# A nanobody against a helical face of an OmpA family protein

A helix keeps most of its backbone hydrogen bonds to itself, so a binder has to work largely with its side chains. At this site, on an OmpA family protein from the PVC group of bacteria, nonpolar side chains lie among charged and polar ones. The problem is to cover the former without leaving the latter buried and unpaired.

Target sequence: MGESLIIEELDGDHALMERFEDGVRVTDVSFDPVGFRYDSYQIDGAEVGKLNRVADYLRGEGGVNLVVEGHCDERGSREYNMSLGEHRALAVRAYLIGLGVDSARIQTRSYGEEKPIDMGHNDAAWTRNRRGEFALYR

Starting nanobody: EVQLVESGGGLVQPGGSLRLSCTASGMISKIKAIGWYRQAPGNQRELAATIVNETVIIYADSVKGRFTISRDKNTVYLQMNSLKPEDTAVYYCHLYFYDKKNNSDDYWGQGTQVTVSS

Computed backbone of the complex, before any changes:
Amino acid sequence: MGESLIIEELDGDHALMERFEDGVRVTDVSFDPVGFRYDSYQIDGAEVGKLNRVADYLRGEGGVNLVVEGHCDERGSREYNMSLGEHRALAVRAYLIGLGVDSARIQTRSYGEEKPIDMGHNDAAWTRNRRGEFALYR
Amino acid sequence: EVQLVESGGGLVQPGGSLRLSCTASGMISKIKAIGWYRQAPGNQRELAATIVNETVIIYADSVKGRFTISRDKNTVYLQMNSLKPEDTAVYYCHLYFYDKKNNSDDYWGQGTQVTVSS
């Protein structure tokens, strides 16, 4: 919503980039997820090496696009975690752009707490669930 | 069509300050990220600072404590203090948007030159 008196809409000739998931999933390569501390979207220095590997791959494979998927552990409301997952994905995206990846090749999604990889209710499970995942498409 | 209009660059001595601004015309109703990237000659573009969902601020380590990003509606500002020669670059405003169907777009400004020279 804009601040003008004019109701702003997406104009007819502007083509938005469609979701990358509508393409073909690339499954012959994968990357370790980026981990996050509790209630944080900050990318720790220890995780930056993972981002470098993703960026290097994308710069070398011009036909591949990326979706960064943000995830949270179960603590907090679903609404809060949907937002935290979004912040995590957008933070990862900003870093990858700053590592030389074309911004048009990166989309983000948030799944909040809805897709845990560890169903446990303990610190180890929660640590594994706080993550940004990398889904590749062509 | 969305356009980004940048201003505020220039020549400044080390230790000086500049304030960049960027206004998004053709306003998209829901901006997901708006901020600044910079590129020195011969280098890759790198993050300076960005605001995610109006509330989350991300700075590159190289500018933390010296740069302050803020947003007022469709305008984003970068206050750059304690400028160093290594801050010399073209600074590009960047905007990212996606809708409820996850269709997306991003936009880059034309860039504004910042030169820090004694």

Numbering runs sequentially along each chain, with no antibody scheme. All structures and binding effects described here are computed, and none is measured.

At the start, the nanobody's CDR2 lies against target Y41, H87, L90 and A91, while framework Y37 and W108 cover target I97. Binder K32, N53 and Y98 converge on target E86, and CDR3 reaches target H14, M17, R93 and S103. Substitutions always refer to the binder.

## CDR2 and CDR3 along the helix

After Y98F and K101N, the binder is predicted to hold the target more loosely than the starting design does. In CDR3, F98 still touches target E86 but lacks the hydroxyl that hydrogen-bonded to it, a plausible cost. Position 101 only grazes target R19 either way.

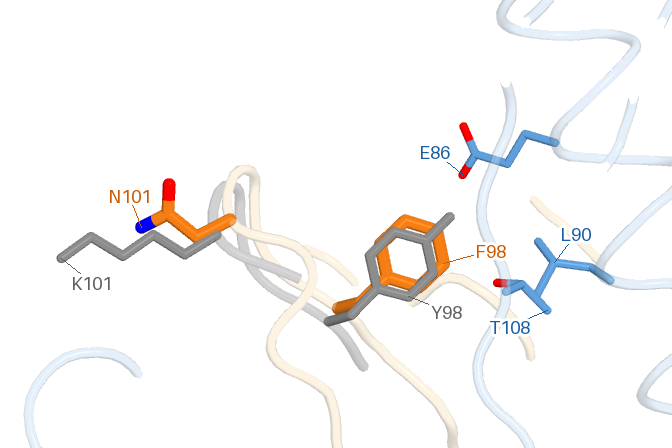
Y98F and K101N near target E86, L90 and T108, with old side chains gray, new ones orange and target residues blue. Throughout, dashed lines are the polar contacts of just the one model drawn; the text goes by what most predictions agree on, which may be fewer bonds.

The next mutant carries V56Q, I57L and Y107H, and its computed binding is far weaker. No reliable pose emerges. V56 had rested against target Y41 and H87, I57 had brushed Y41, and Y107 had met target H14. Polar glutamine may suit those rings poorly, but the substitutions cannot be separated.

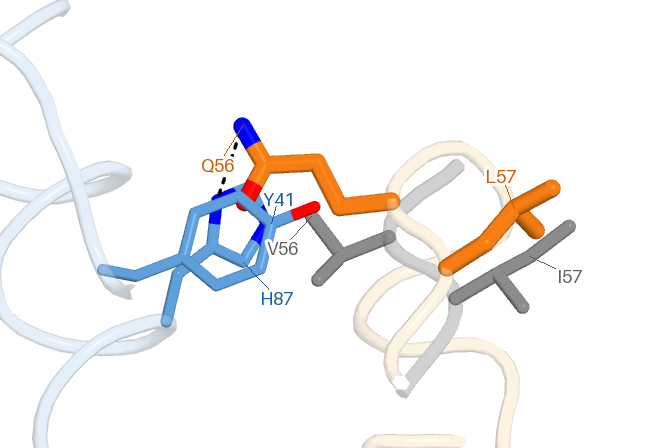
V56Q and I57L beside target Y41 and H87.

With I28S, I58L and Y107Q, the binder is expected to bind much less avidly. Position 28 in CDR1 makes no lasting contact, and L58 keeps target A91 while adding Y41. The visible losses are in CDR3: Q107 gives up the tyrosine's contact with target H14, and binder N102 leaves target R19.

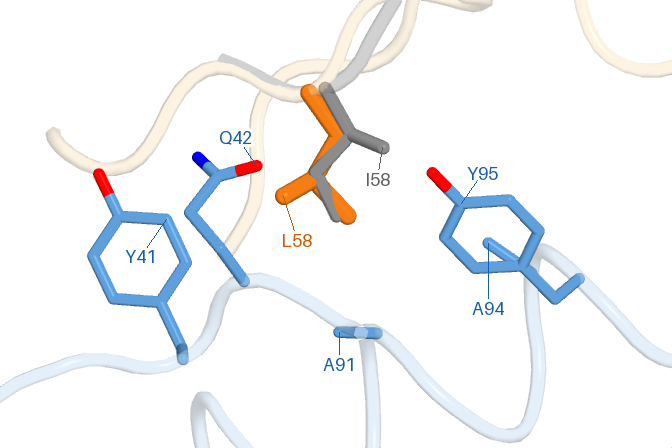
I58L among target Y41, Q42, A91, A94 and Y95.

After D99H, N102R and N103D in CDR3, the modelled grip is looser. Position 99 stays clear of the target, R102 trades target R19 and R109 for a glancing touch on M17, and D103 loses target L16. Charge repulsion from those arginines could contribute. The binder shifts, gaining framework contacts but losing hydrogen bonds to target E86 and M17.

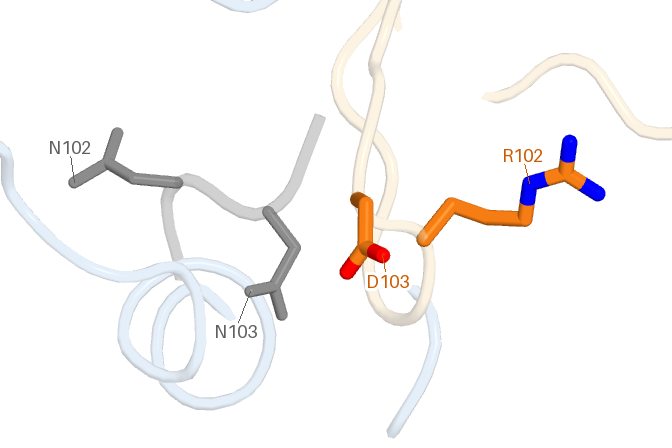
N102R and N103D, with the old binder laid onto the new pose and no target residue close enough to draw.

For V52Y, Y98K and N103M together, predicted binding is far weaker, and the binder's placement is uncertain. V52 had fitted against target H87 and L90, where tyrosine may be too bulky. The mutant also replaces the residues that met target E86 and L16, so the cause remains open.

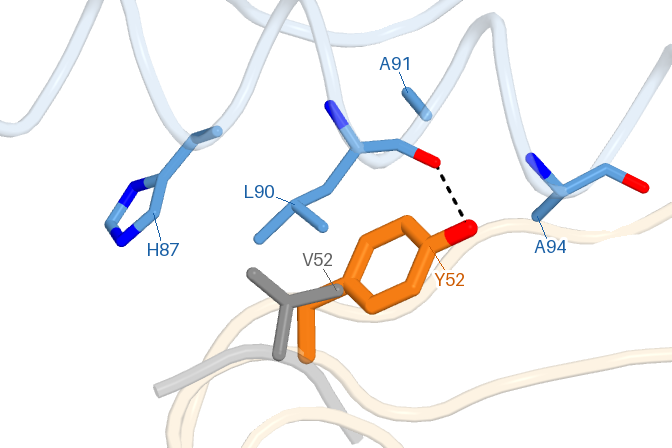
V52Y against target H87, L90, A91 and A94.

## Around target R93 and S103

With I58V, Y96N and K101N, the binder is predicted to bind more avidly, and this becomes the best design so far. V58 retains target A91, and N101 makes no stable contact. In CDR3, Y96 had leaned on target L90 and R93, whereas the smaller N96 hydrogen-bonds to R93 and S103. That polar pairing is an attractive explanation, though it is not isolated.

The binder also moves. Its Q44 and L47 reach target L99 and Y95, while K32 and N53 lose their bonds to target E86, leaving K32 near the positive R93.

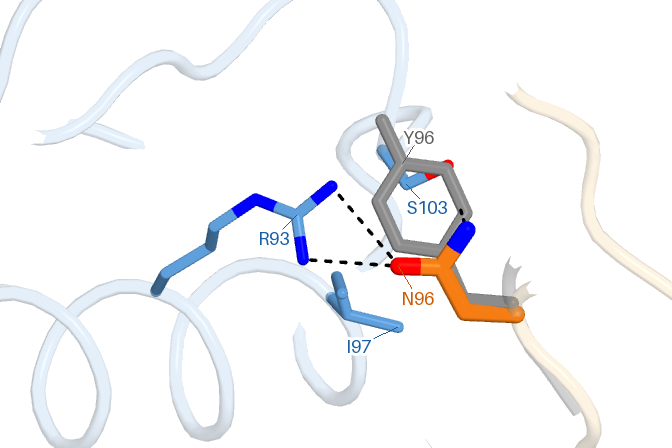
Y96N near target R93, I97 and S103, with the old binder laid onto the new pose.

After D106E alone, the computed hold is far looser than that of the best design so far. D106 in CDR3 hydrogen-bonds to the backbone and side chain of target S103, despite the negative D102 nearby. Glutamate keeps the charge yet yields no dependable pose, suggesting that side-chain length matters here.

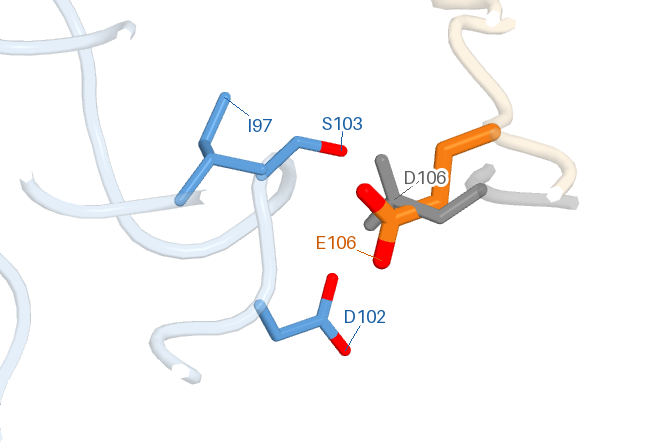
D106E beside target I97, D102 and S103.

The V52I mutant also has far weaker predicted binding. Isoleucine meets target L90 as valine did, but distant binder D106 loses its hydrogen bond to the S103 backbone. Perhaps the extra carbon unsettles the binder's seating, which would fit the earlier result with tyrosine.

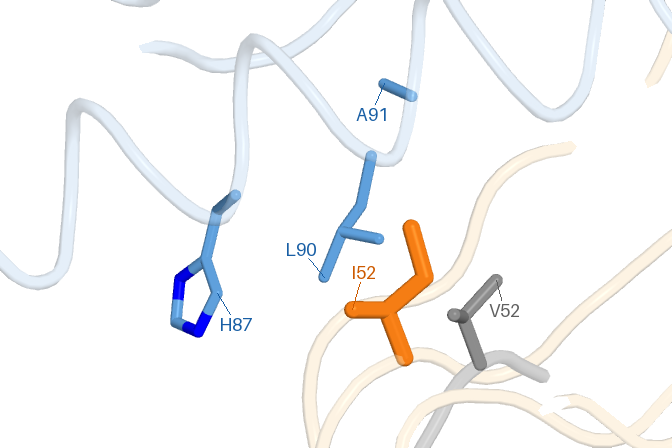
V52I against target H87, L90 and A91.

With Y59K and Y98Q, the binder is expected to bind much less avidly, and no convincing complex forms. Y59 in CDR2 had bonded to target Q42 through its backbone, which lysine could also do, and Y98 had lain against target M17. Losing either ring might be responsible.

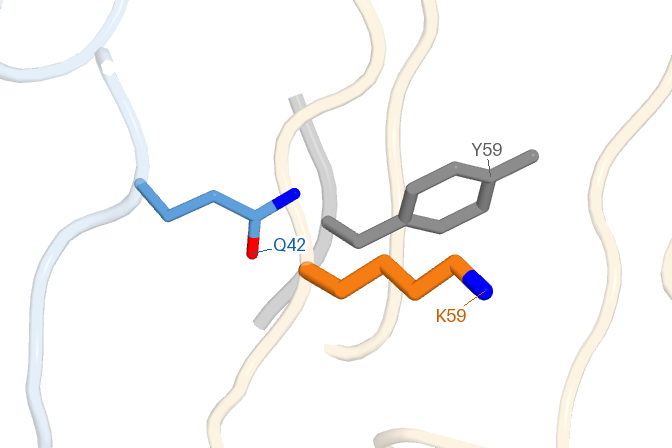
Y59K beside target Q42.

After N96D and D105S, the modelled hold is about as tight as that of the best design so far, which is retained. D96 turns the hydrogen bond with target R93 into a salt bridge and keeps S103, while position 105 still only skims S103. Binder D106 loses its hydrogen bonds to that serine, possibly offsetting any gain.

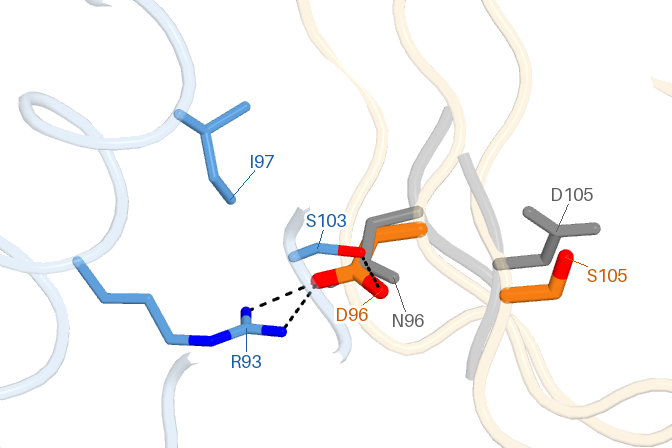
N96D and D105S near target R93, I97 and S103.

For N102D, S104N and D106K, computed binding is far weaker, with no trustworthy pose. Binder N102 had lightly touched target M17, and S104 target S103 and A104. Lysine at 106 might seem to complement target D102, but it is long and cannot accept hydrogen bonds as aspartate does.

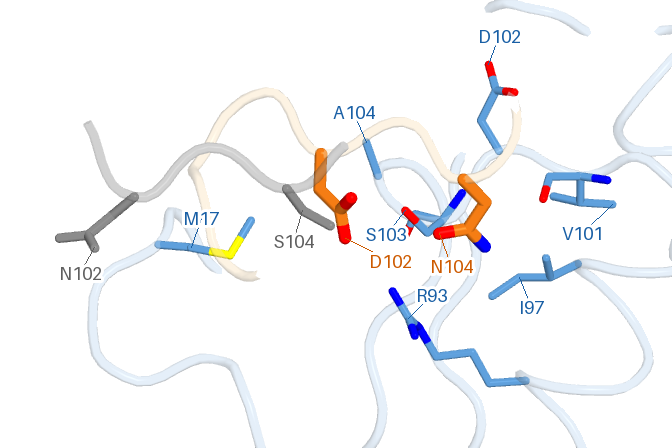
N102D and S104N, laid onto the earlier design's pose, near target M17, R93, D102, S103 and A104.

With Y59W, N102Q and D106E, predicted avidity for the target again falls sharply, and the pose is unresolved. D106E did this alone, so we learn little about tryptophan beside target Q42 or glutamine near target M17.

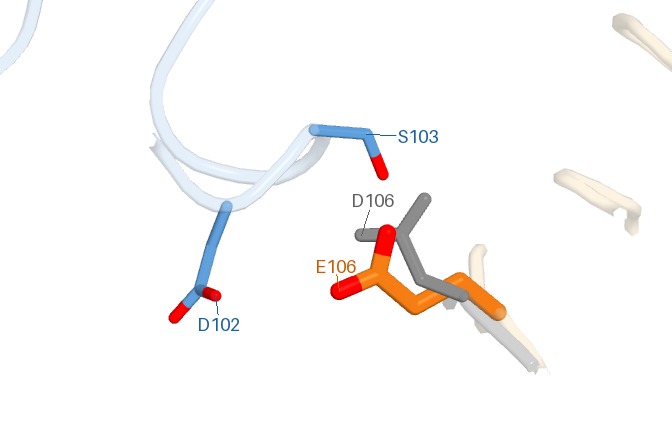
D106E, laid onto the earlier design's pose, beside target D102 and S103.

## The CDR loops and the rim of the site

After K32H in CDR1, the binder is predicted to hold on far more loosely, with no well-defined placement. Replacing a lysine close to target R93 ought to ease repulsion, so the contacts do not explain this result.

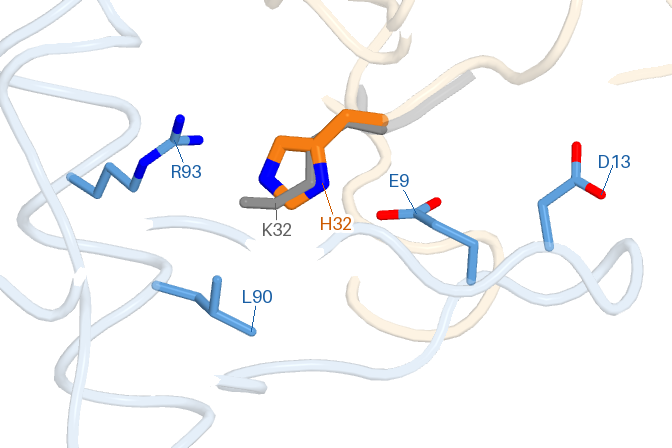
K32H near target E9, D13, L90 and R93.

The mutant with N53K and Y98I has much weaker computed binding. N53 in CDR2 had only brushed target E8 and L90, whereas K53 forms a salt bridge with E86 and lies along H87 and L90. However, I98 loses target M17, and the binder shifts, breaking I57's backbone bond to target Y41. Even a further salt bridge, from binder D106 to target R93, evidently does not compensate.

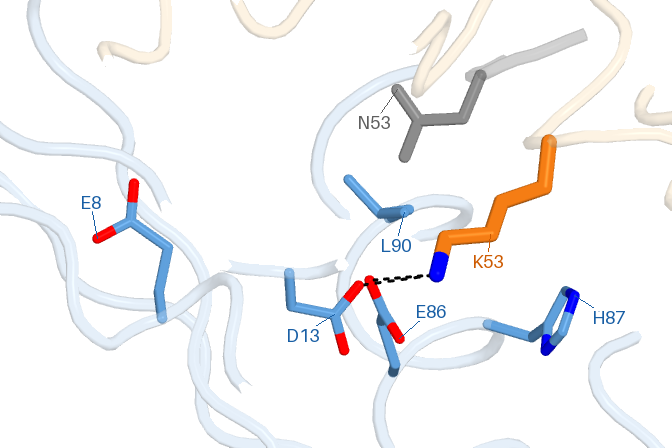
N53K among target E8, D13, E86, H87 and L90.

With K100D, the binder is expected to bind more avidly, giving a new best design so far. Neither side chain at this CDR3 position touches the target consistently. Binder K32 no longer sits close to target R93, and Q44 leaves target L99. Relief of that repulsion may help, but any effect appears indirect.

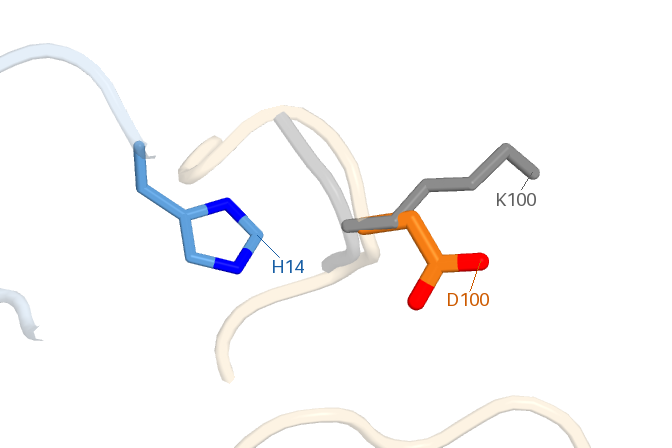
K100D with target H14.

After I34M and D105F, the predicted hold is tighter again, and both are carried forward. Position 34 in CDR1 stays off the target, and F105 merely grazes target S103, as aspartate did. Framework Y37 gains contact with target A94. A subtle change in loop support is possible, but the contacts credit neither substitution.

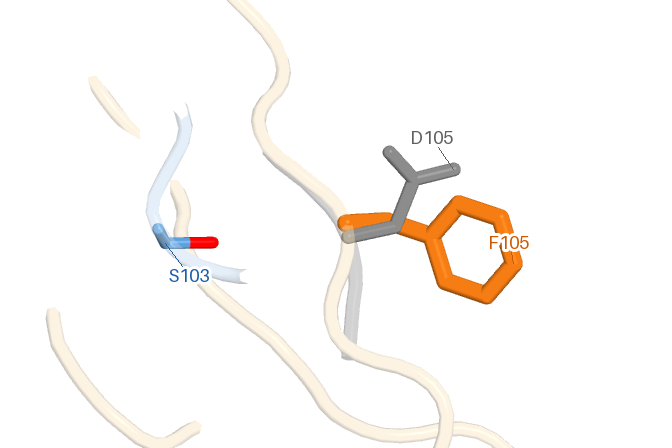
D105F beside target S103.

For V56I, computed binding is on par with the best design so far, and valine stays. Isoleucine keeps target Y41 and H87, and binder Y59 adds a backbone hydrogen bond to target Y95. This position apparently has room for an extra carbon.

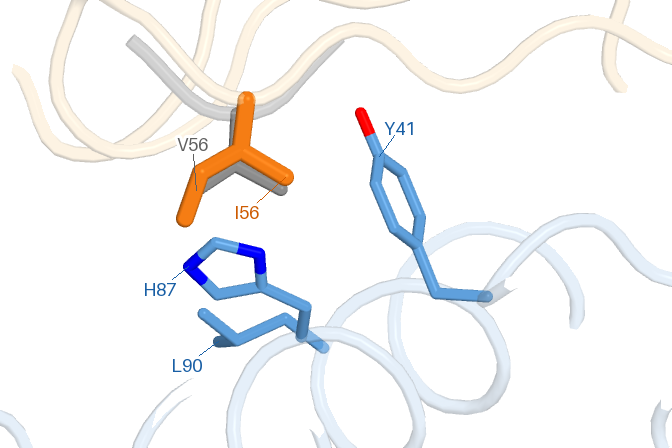
V56I against target Y41, H87 and L90.

With Y98E, the binder is predicted to bind far less avidly. Glutamate loses the tyrosine's contact with target M17, while binder Y37 and D106 lose their packing against target A94 and S103. A carboxylate is probably a poor replacement for a broad ring beside methionine.

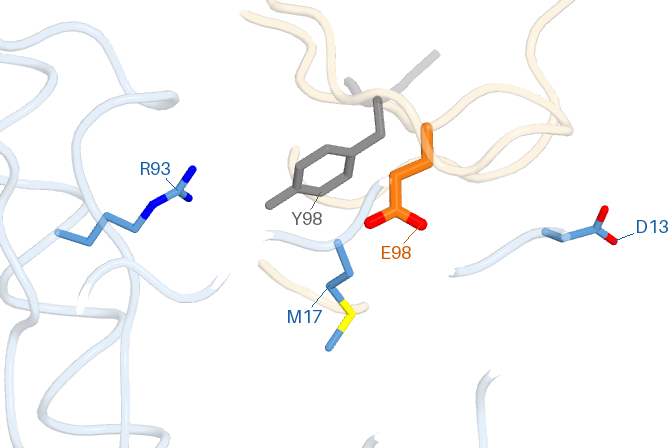
Y98E near target D13, M17 and R93.

## The interface as a whole

The best design overall carries I34M, I58V, Y96N, K100D, K101N and D105F. It has a confidently modelled interface and is predicted to bind far better than the starting nanobody.

Final nanobody: EVQLVESGGGLVQPGGSLRLSCTASGMISKIKAMGWYRQAPGNQRELAATIVNETVIVYADSVKGRFTISRDKNTVYLQMNSLKPEDTAVYYCHLNFYDDNNNSFDYWGQGTQVTVSS

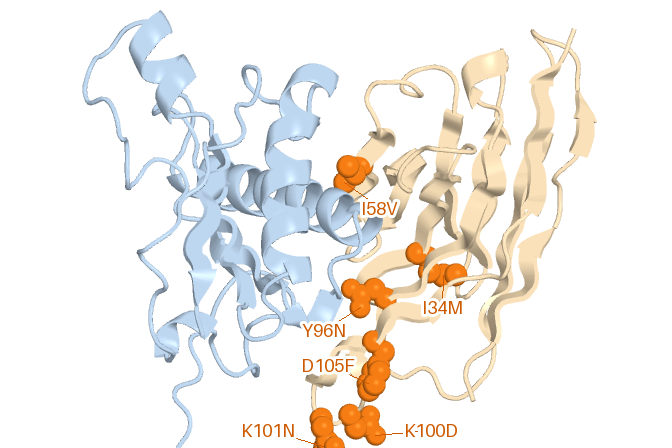
The whole final complex, with the target pale blue, the binder pale orange and side chains that differ from the start as orange spheres.

The predictions favor compact aliphatic side chains in CDR2: valine at 52 against target L90, valine or isoleucine at 56 against Y41 and H87, and valine at 58 over A91. The backbone of binder residues 57 and 59 bonds to the target's Y41–Q42 loop. Framework Y37, L47 and W108, never varied here, cover target A94, Y95, I97 and G98.

In CDR3, they favor a short polar residue at 96, asparagine or perhaps aspartate, for target R93 and S103, and aspartate at 106 for S103. Tyrosine is preferred at 98 against target M17, since every mutant replacing it fares worse, although only glutamate is tested alone. Away from steady contact, aspartate is favored over lysine at 100.

They argue against enlarging 52, lengthening 106, placing an acid at 98 or exchanging K32 for histidine. In these models, an added salt bridge is no guarantee of tighter binding, and a close fit along the helix appears to matter more.